# Nanobody substitutions against the glycine cleavage system protein H

The target is the glycine cleavage system protein H from Clostridia.

Target sequence: MTEHTVLDGYFYTKDDTWVRKTETGSIRFGITDYAQQKLKRIEYLSLPDVGEKVGQFEALGEIESMKAVSELISPLTGQVKAVNGQATDTPSLVNQRPFETGWLLELDCEDFGAQTRALMDAAAYRAYRGQ

Starting nanobody, numbered sequentially from its first residue: QVQLVESGGGSVQAGGSLRLSCAASGYTDNIIKMAWFRQAPGKGDERVAVIYTRTGITNYADSVKGRFTISQDNAKNTVYLQMNSLKPEDTALYYCASASRDSSGGTYANWGQGTQVTVSS

This is the structural model for those sequences.
């Protein structure tokens, strides 16, 4: 059984996304180490456009892996500020460094603090995924 | 290349409904999402709805949520926009666009010519 990394200080969802506040106050997210391991080689990312509004726990895009095409679920309600062009050009970055160069989207998120009440901290996510 | 042809536009009274169609032809196997845009006189373009064709995920502009529904028929390579509870401010040229897997960053590389929708009060 392969273990997976969970970073302290990040927030997590039951849909296996991680969330981090950036230095500029925007919110960055991607998929967890658990999710990228389960998906295997990621081949394509179909992400929303900059400026698109997305809702918390609603599907916002697609991840195509060697195994299937899966929904990408938003961790937060917000507006897309940025899309990681490196990841869309080289999807294997999501497998290699899911928390660093493999991030997917940045959101402008009104009232981030209130929305984190629906998210898990690292300890809760470890318990959720049986660590 | 992909060619997109819209149909179904016309004039209706406020509160009415219309269904737009966007038929895709040519090299359609790589299409990953399709969207409806509209342009009202003197205004910029607005994307009103998008569908991710592999999973069926949809998204809508706030101005049309609850009134418009985007859908697809993959057998006909056609995307629809069901427009209900139409308002005069929905008057615009409606056109579809597609993004393909081979487009950098998933950009909309193919555009239809559009179909006019006019909603009178």

All structures, contacts and binding effects described here are computed predictions; none has been measured.

## V50H and S100W

Q: What happens when V50H, in CDR2, is combined with S100W, in CDR3? In the starting nanobody, the best design so far, Val50 only grazes the target's Glu52, and Ser100 only brushes its Tyr44.

A: This variant is predicted to impair binding severely, so the starting design stays. The model finds no dependable placement on the target, leaving no new contacts to read. The old residues touched so little that lost contacts don't explain the result.

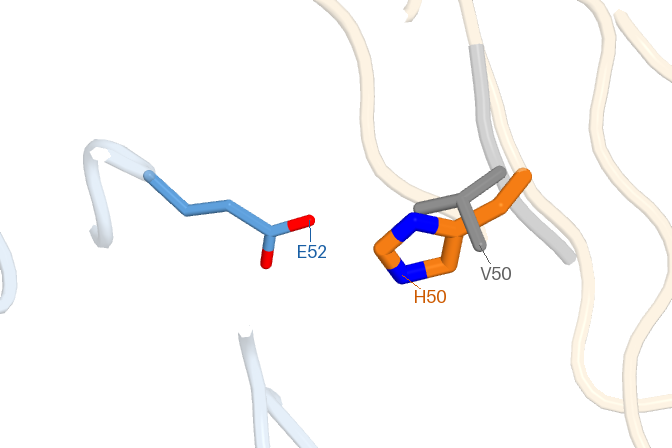
V50H beside the target's Glu52, with the old side chain in gray, the new one in orange and the target in blue. Throughout, dashed lines are the polar contacts of just the one model drawn; the text goes by what most predictions agree on, which may be fewer bonds.

## Y52F and G106N

Q: How does the starting design respond to Y52F in CDR2 plus G106N in CDR3? Tyr52 packs against the target's Ser46, Gly61 and Glu62, while Gly106 lightly touches Tyr44.

A: Predicted binding is unchanged, and the starting design is kept. Phe52 holds all three of Tyr52's contacts, which suggests that the ring matters more than the hydroxyl. The Asn106 side chain hydrogen-bonds to the backbone of the target's Leu45 and Leu47 and to Ser46, yet these additions bring no overall gain.

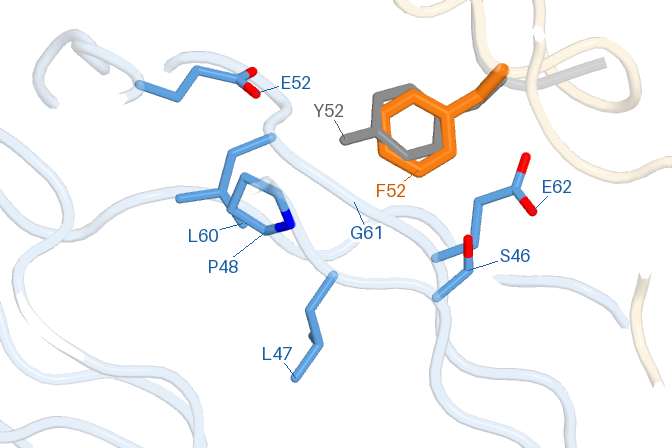
Y52F near the target's Ser46, Leu47, Gly61 and Glu62.

## I57R and Y108S

Q: What do I57R, in CDR2, and Y108S, in CDR3, do together? Ile57 packs on the target's Ala59, Gly61 and Glu71, and Tyr108 hydrogen-bonds to Asp49.

A: The pair is computed to be strongly unfavorable, and the starting design remains the best. No trustworthy pose emerges. A long, charged arginine may suit the small Ala59 and Gly61 poorly, but the variant doesn't separate the two substitutions.

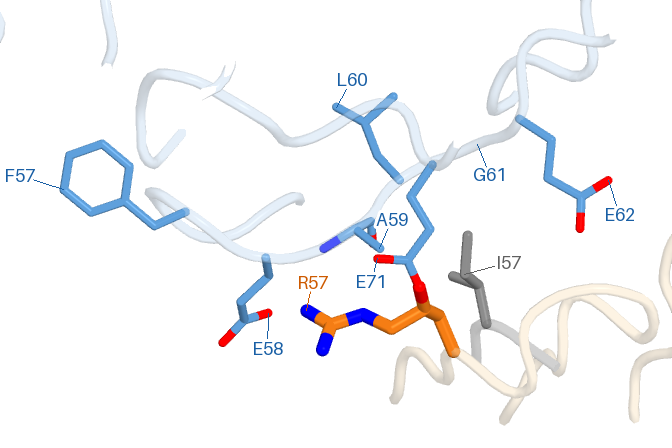
I57R near the target's Ala59, Gly61 and Glu71.

## T55L and G106N

Q: G106N returns, this time with T55L in CDR2. Thr55 hydrogen-bonds to the target's Glu62 through both backbone and side chain and packs against it; Gly106 again only brushes Tyr44. What follows?

A: The variant is predicted to improve binding and becomes the best design so far. Leu55 keeps the backbone hydrogen bond and spreads its packing over Glu62, Val69, Ser70 and Glu71. Asn106 hydrogen-bonds to the backbone of Leu45 and Leu47. Because G106N brought no gain beside Y52F, leucine's wider nonpolar contact is the likelier source, though it isn't isolated.

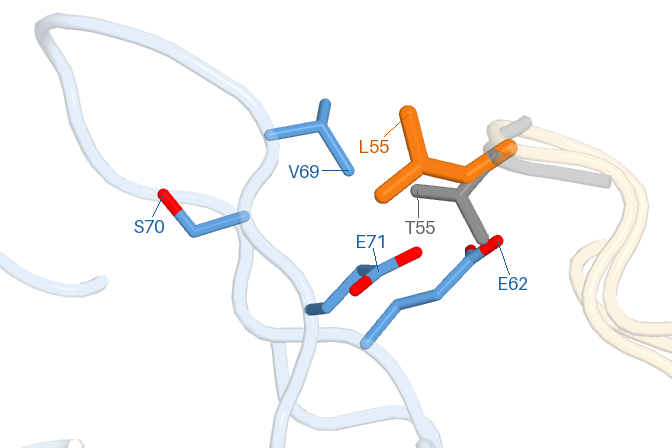
T55L near the target's Glu62, Val69, Ser70 and Glu71.

## R54K and L55R

Q: What if R54K and L55R change two neighbors in CDR2? Arg54 forms a salt bridge with the target's Glu64, packs on Glu62 and Val69, and bonds to Glu62 through its backbone. Leu55 makes the contacts just gained.

A: Together they are expected to hurt badly, and the best design so far is retained. The interface can't be modelled with confidence. Lysine preserves the positive charge at 54, so the loss of leucine's nonpolar surface at 55 may matter more; that remains an inference.

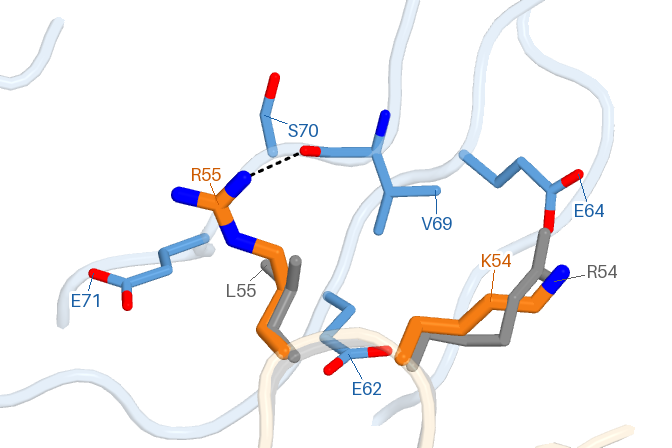
R54K and L55R near the target's Glu62, Glu64, Val69 and Glu71.

## Y52F and G56S

Q: Does Y52F behave differently on the new background, paired with G56S in CDR2? Tyr52 now packs on the target's Ser46, Leu47, Gly61 and Glu62. Gly56 barely meets Glu62.

A: Predicted binding is improved, and both substitutions are carried forward. Phe52 retains every contact and adds Leu60, while Ser56 still only skims Glu62. Shedding a polar hydroxyl near Leu47 and Leu60 may help, but G56S could share the credit.

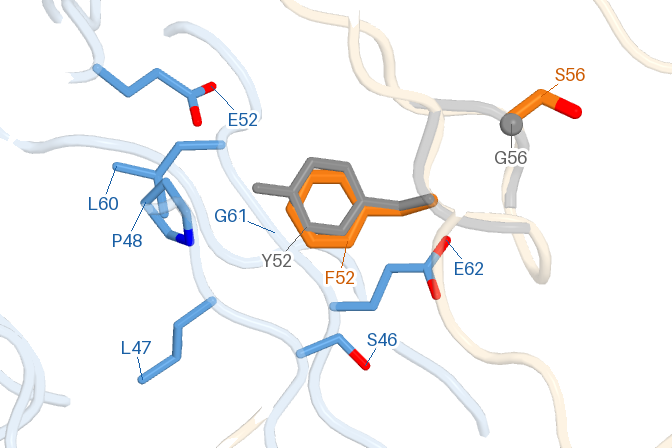
Y52F near the target's Ser46, Leu47, Leu60, Gly61 and Glu62, in the variant that also carries G56S.

## S56Y and Y108E

Q: What comes of S56Y in CDR2 with Y108E in CDR3? Ser56 lightly touches the target's Glu62; Tyr108 hydrogen-bonds to Asp49 and packs against it.

A: This variant is predicted to impair binding by a wide margin and is dropped. Its placement on the target is unreliable. Glutamate at 108 would set a negative charge beside the acidic Asp49, a plausible source of repulsion, although S56Y may also contribute.

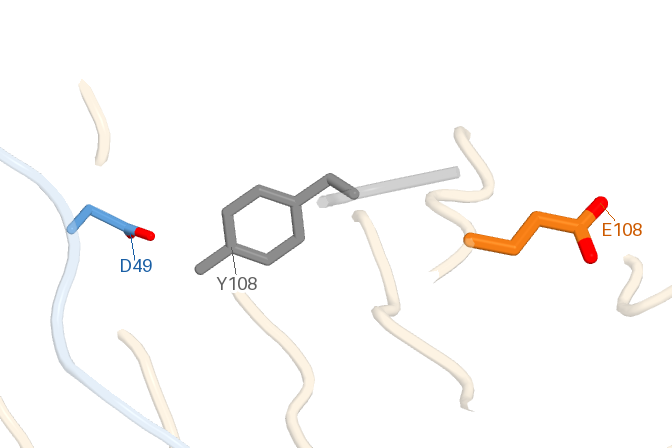
Y108E laid onto the earlier design's pose, near the target's Asp49.

## F52P and S104Q

Q: How does the best design so far take F52P in CDR2 and S104Q in CDR3? Phe52 packs on the target's Ser46, Leu47, Leu60, Gly61 and Glu62, and Ser104 hydrogen-bonds to Asp89.

A: The combination is computed to be highly unfavorable, so neither substitution is kept. No confident arrangement is available for comparison. Proline lacks the aromatic ring that covers this patch, a likely but unisolated cause.

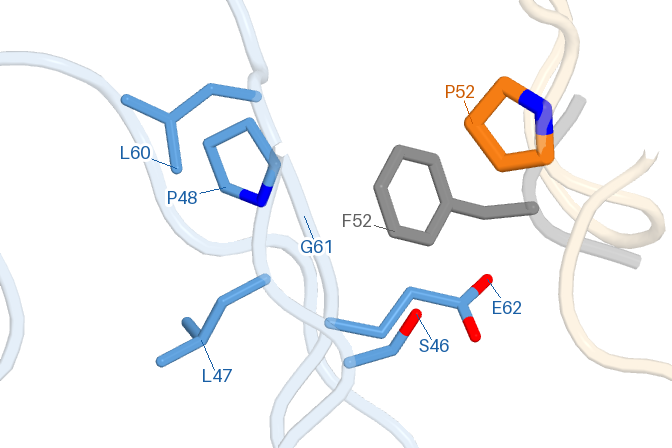
F52P near the target's Ser46, Leu47, Pro48, Leu60 and Gly61.

## T53R and S104A

Q: What about T53R in CDR2 alongside S104A in CDR3? Thr53 slightly touches the target's Glu62, and Ser104 hydrogen-bonds to Asp89.

A: The pair is predicted to improve binding and gives a new best design. Ala104 loses the hydrogen bond and merely grazes Asp89; Arg53 still makes only slight contact with Glu62. Elsewhere, the Arg47 side chain hydrogen-bonds to the backbone of the target's Val50, Ile57 packs on Gly61, and Asn106 packs on Thr88. Positive charge near Glu62 may help, but the credit can't be divided.

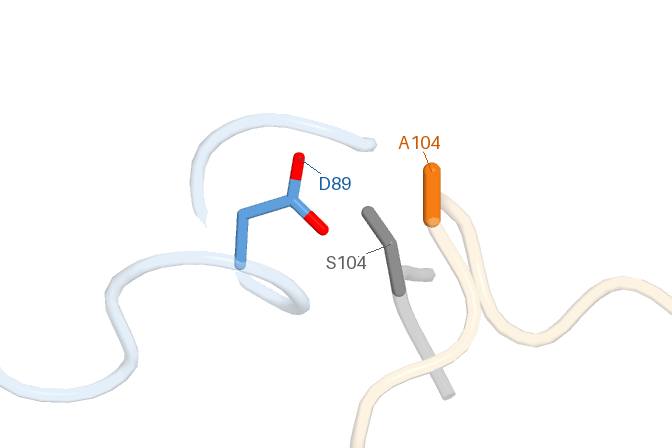
S104A near the target's Asp89.

## I32L and A109N

Q: Do I32L, in CDR1, and A109N, in CDR3, shift the prediction? Ile32 packs on the target's Ser46, while Ala109 has no steady contact.

A: Predicted binding stays about the same, and the best design so far stands. Leu32 only skims Leu45 and Ser46, and Asn109 still meets nothing steadily. Two nonpolar side chains of similar size may simply be close to interchangeable at 32.

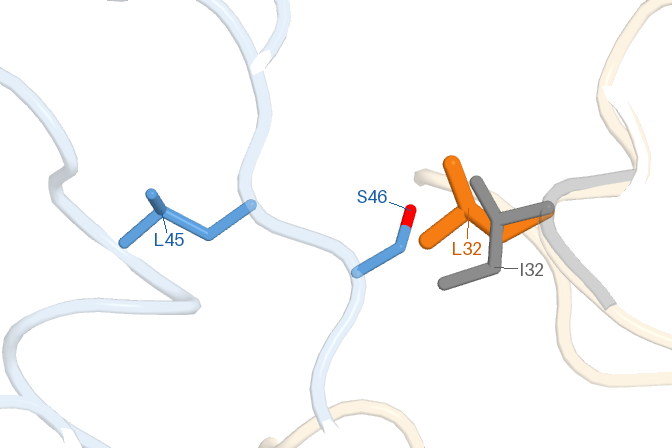
I32L near the target's Leu45 and Ser46.

## R53K and Y108L

Q: What is the effect of R53K in CDR2 with Y108L in CDR3? Arg53 lightly touches the target's Glu62, and Tyr108 both packs on and hydrogen-bonds to Asp49.

A: It is expected to hurt greatly, and the previous best is retained. The modelled complex is too uncertain to show new contacts. Lysine keeps the positive charge, so charge at 53 doesn't account for the drop, and the two substitutions can't be told apart.

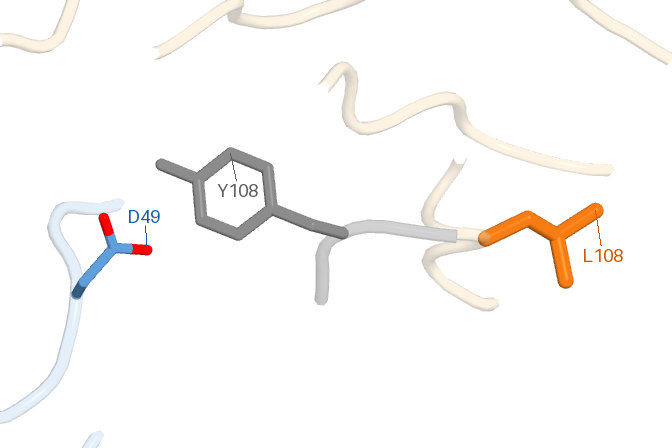
Y108L laid onto the earlier design's pose, near the target's Asp49.

## V50I and R53G

Q: Can CDR2 accept V50I together with R53G? Val50 grazes the target's Asp49 and Glu52; Arg53 grazes Glu62.

A: Predicted binding is sharply reduced, and the variant is set aside. Both new residues touch the same target residues as before, just as lightly. Elsewhere, Ile32 no longer packs on Ser46, nor Ile57 on Gly61. These modest losses don't fully explain so large a drop.

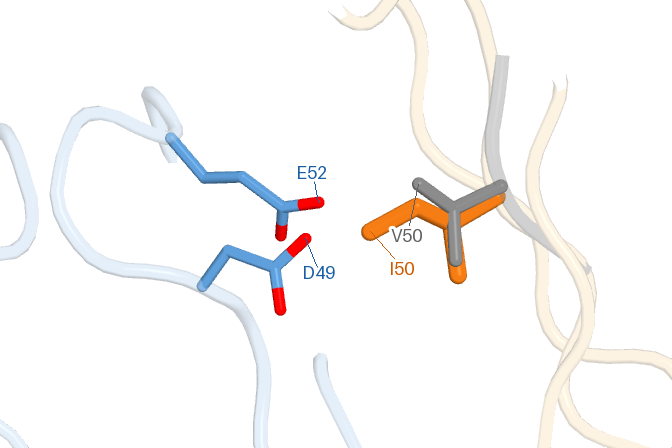
V50I near the target's Asp49 and Glu52.

## L55Q and I57L

Q: What if L55Q and I57L alter CDR2's nonpolar pair? Leu55 packs on the target's Glu62, Val69, Ser70 and Glu71, with a backbone hydrogen bond to Glu62. Ile57 packs on Ala59, Leu60, Gly61 and Glu71.

A: The change is computed to be very unfavorable, so the best design so far keeps Leu55 and Ile57. Gln55 retains the backbone bond and its side chain gains one to the backbone of Val69, but it no longer packs on Ser70 or Glu71. Leu57 trades Leu60 for Glu62. Asn59 gains a hydrogen bond to Glu52, whereas Arg47 loses its bond to Val50's backbone and Arg54 loses its backbone bond to Glu62 and its packing there. Polar glutamine may serve this packing site poorly.

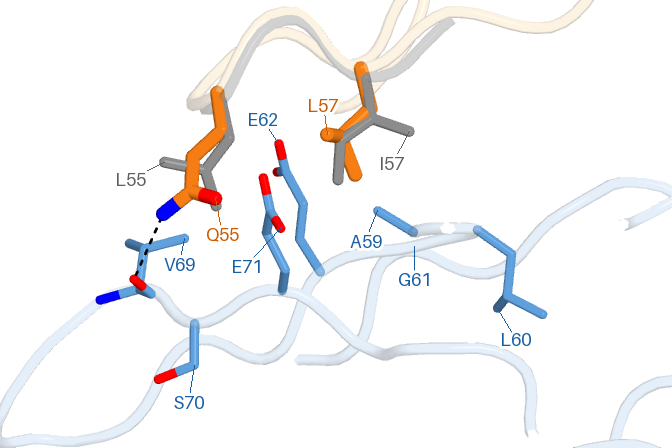
L55Q and I57L near the target's Ala59, Leu60, Glu62, Val69 and Glu71.

## A104R and G105Y

Q: How do A104R and G105Y fare, side by side in CDR3? Ala104 brushes the target's Asp89, and Gly105 hydrogen-bonds to that residue through its backbone.

A: They are predicted to impair binding heavily, and neither is adopted. No reliable pose results. Arginine's charge could in principle suit Asp89, so bulk in place of glycine is one possible problem, unproven here.

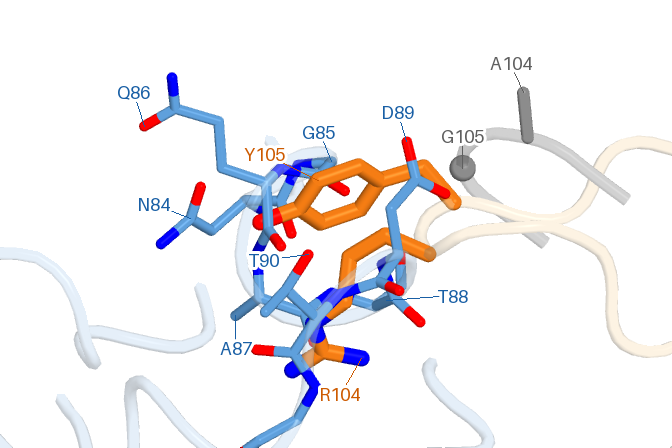
A104R and G105Y laid onto the earlier design's pose, near the target's Gly85, Thr88 and Asp89.

## Y108M and A109N

Q: A109N reappears, now beside Y108M in CDR3. Tyr108 packs on and hydrogen-bonds to the target's Asp49; Ala109 has no steady contact. Where does this lead?

A: The variant is predicted to improve binding and becomes the best design so far. Met108 only grazes Asp49, and Asn109 remains without steady contact. Phe52 now packs on Pro48, and Asn59 exchanges packing on Glu52 for a hydrogen bond. Arg47's salt bridge with Glu52 and Gly105's backbone bond to Asp89 disappear. The contacts don't clearly explain the gain; since A109N with I32L changed nothing, Y108M is the likelier contributor.

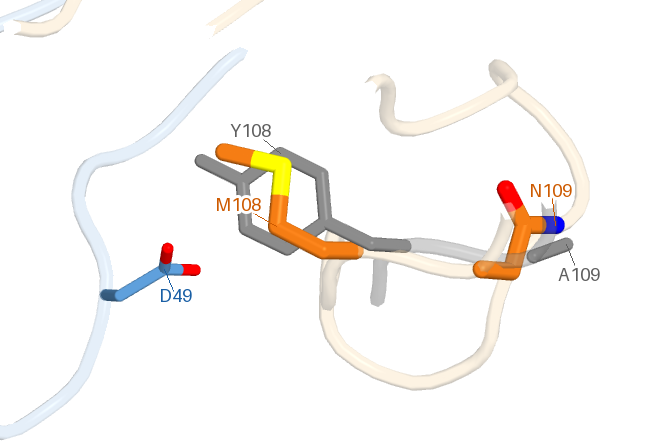
Y108M and A109N near the target's Asp49.

## R53V and T107L

Q: What do R53V in CDR2 and T107L in CDR3 bring? Arg53 slightly touches the target's Glu62, and Thr107 slightly touches Asp49.

A: Predicted binding is reduced by a large amount, leaving the best design so far in place. The pose is not dependable. Both substitutions put nonpolar side chains near acidic residues, which may be unhelpful.

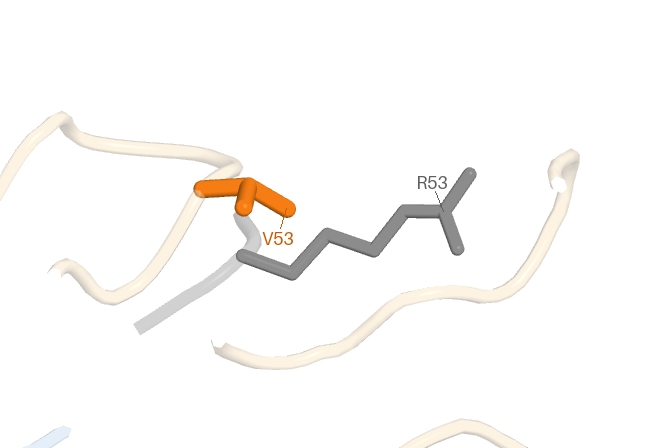
R53V, with no target residue close enough to be drawn.

## V50A and R53I

Q: Does V50A with R53I suit CDR2 better? Val50 barely reaches the target's Glu52, and Arg53 barely reaches Glu62.

A: No: the pair is expected to hurt substantially and isn't carried forward. Ala50 loses its slight contact, while Ile53 keeps a faint one. Arg47 regains a salt bridge with Glu52, but Ile32's packing on Ser46, Phe52's on Leu60 and Asn59's hydrogen bond to Glu52 vanish. Losing arginine's charge near Glu62 may also count.

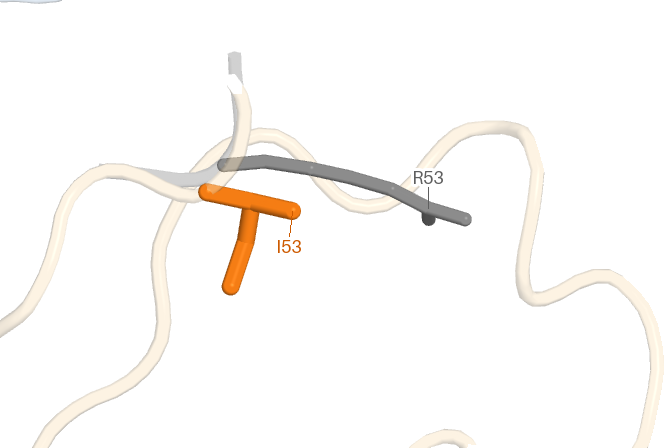
R53I, with no target residue close enough to be drawn.

## K33W and V50R

Q: What follows from K33W in CDR1 and V50R in CDR2? Lys33 forms a salt bridge with the target's Asp49, and its side chain hydrogen-bonds to the backbone of Leu47. Val50 only grazes Glu52.

A: This variant is computed to be strongly unfavorable, and the best design so far is unchanged. It yields no confident pose. Tryptophan can't replace lysine's charge opposite Asp49, a likely reason, though V50R may share the blame.

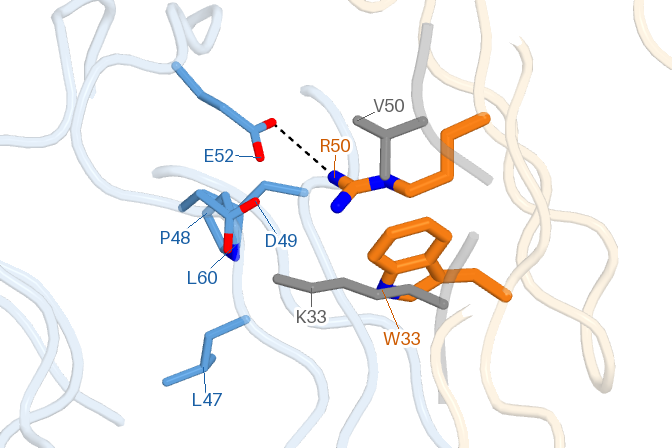
K33W and V50R near the target's Leu47, Asp49 and Glu52.

## The overall best design

The overall best is the variant that introduced Y108M and A109N. It also carries Y52F, T53R, T55L, G56S, S104A and G106N, and its predicted binding is far better than the starting design's.

Final nanobody sequence: QVQLVESGGGSVQAGGSLRLSCAASGYTDNIIKMAWFRQAPGKGDERVAVIFRRLSITNYADSVKGRFTISQDNAKNTVYLQMNSLKPEDTALYYCASASRDSAGNTMNNWGQGTQVTVSS

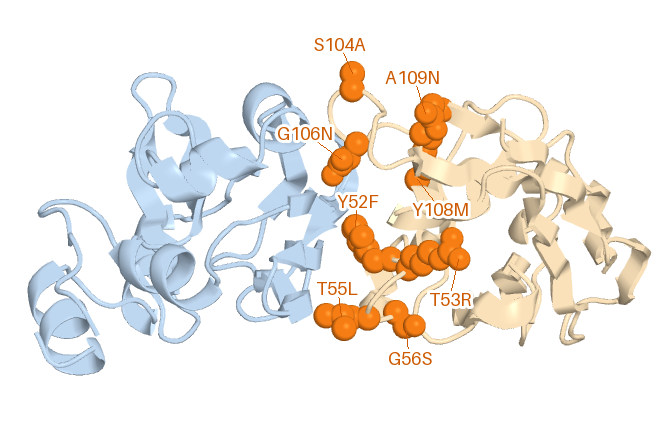
The whole final complex, target in pale blue and binder in pale orange, with side chains that differ from the start shown as orange spheres.

## What this target wants from a binder

The predictions favor a CDR2 that pairs nonpolar packing with positive charge. Position 52 wants an aromatic ring over the target's Ser46, Leu47, Leu60 and Gly61; proline there is best avoided. Position 55 favors leucine over the polar or charged side chains tried, and isoleucine at 57 is the safest choice. Both lessons come from paired substitutions.

Around this core, Lys33 and Arg47 meet Asp49, and Arg54 meets Glu64, so basic side chains suit these acidic residues. Asn59 and Asp62 add polar contacts with Glu52 and Lys53, but neither was varied. Arginine at 53 is favored, although its contact is slight and every replacement came with another change. Val50 is likewise best left alone, for reasons the contacts don't show.

In CDR3, Asn106 offers side-chain hydrogen bonds to the backbone of Leu45 and Leu47. Methionine is favored at 108, while glutamate beside Asp49 is a poor prospect. Keeping Gly105 is prudent, but its role remains unisolated.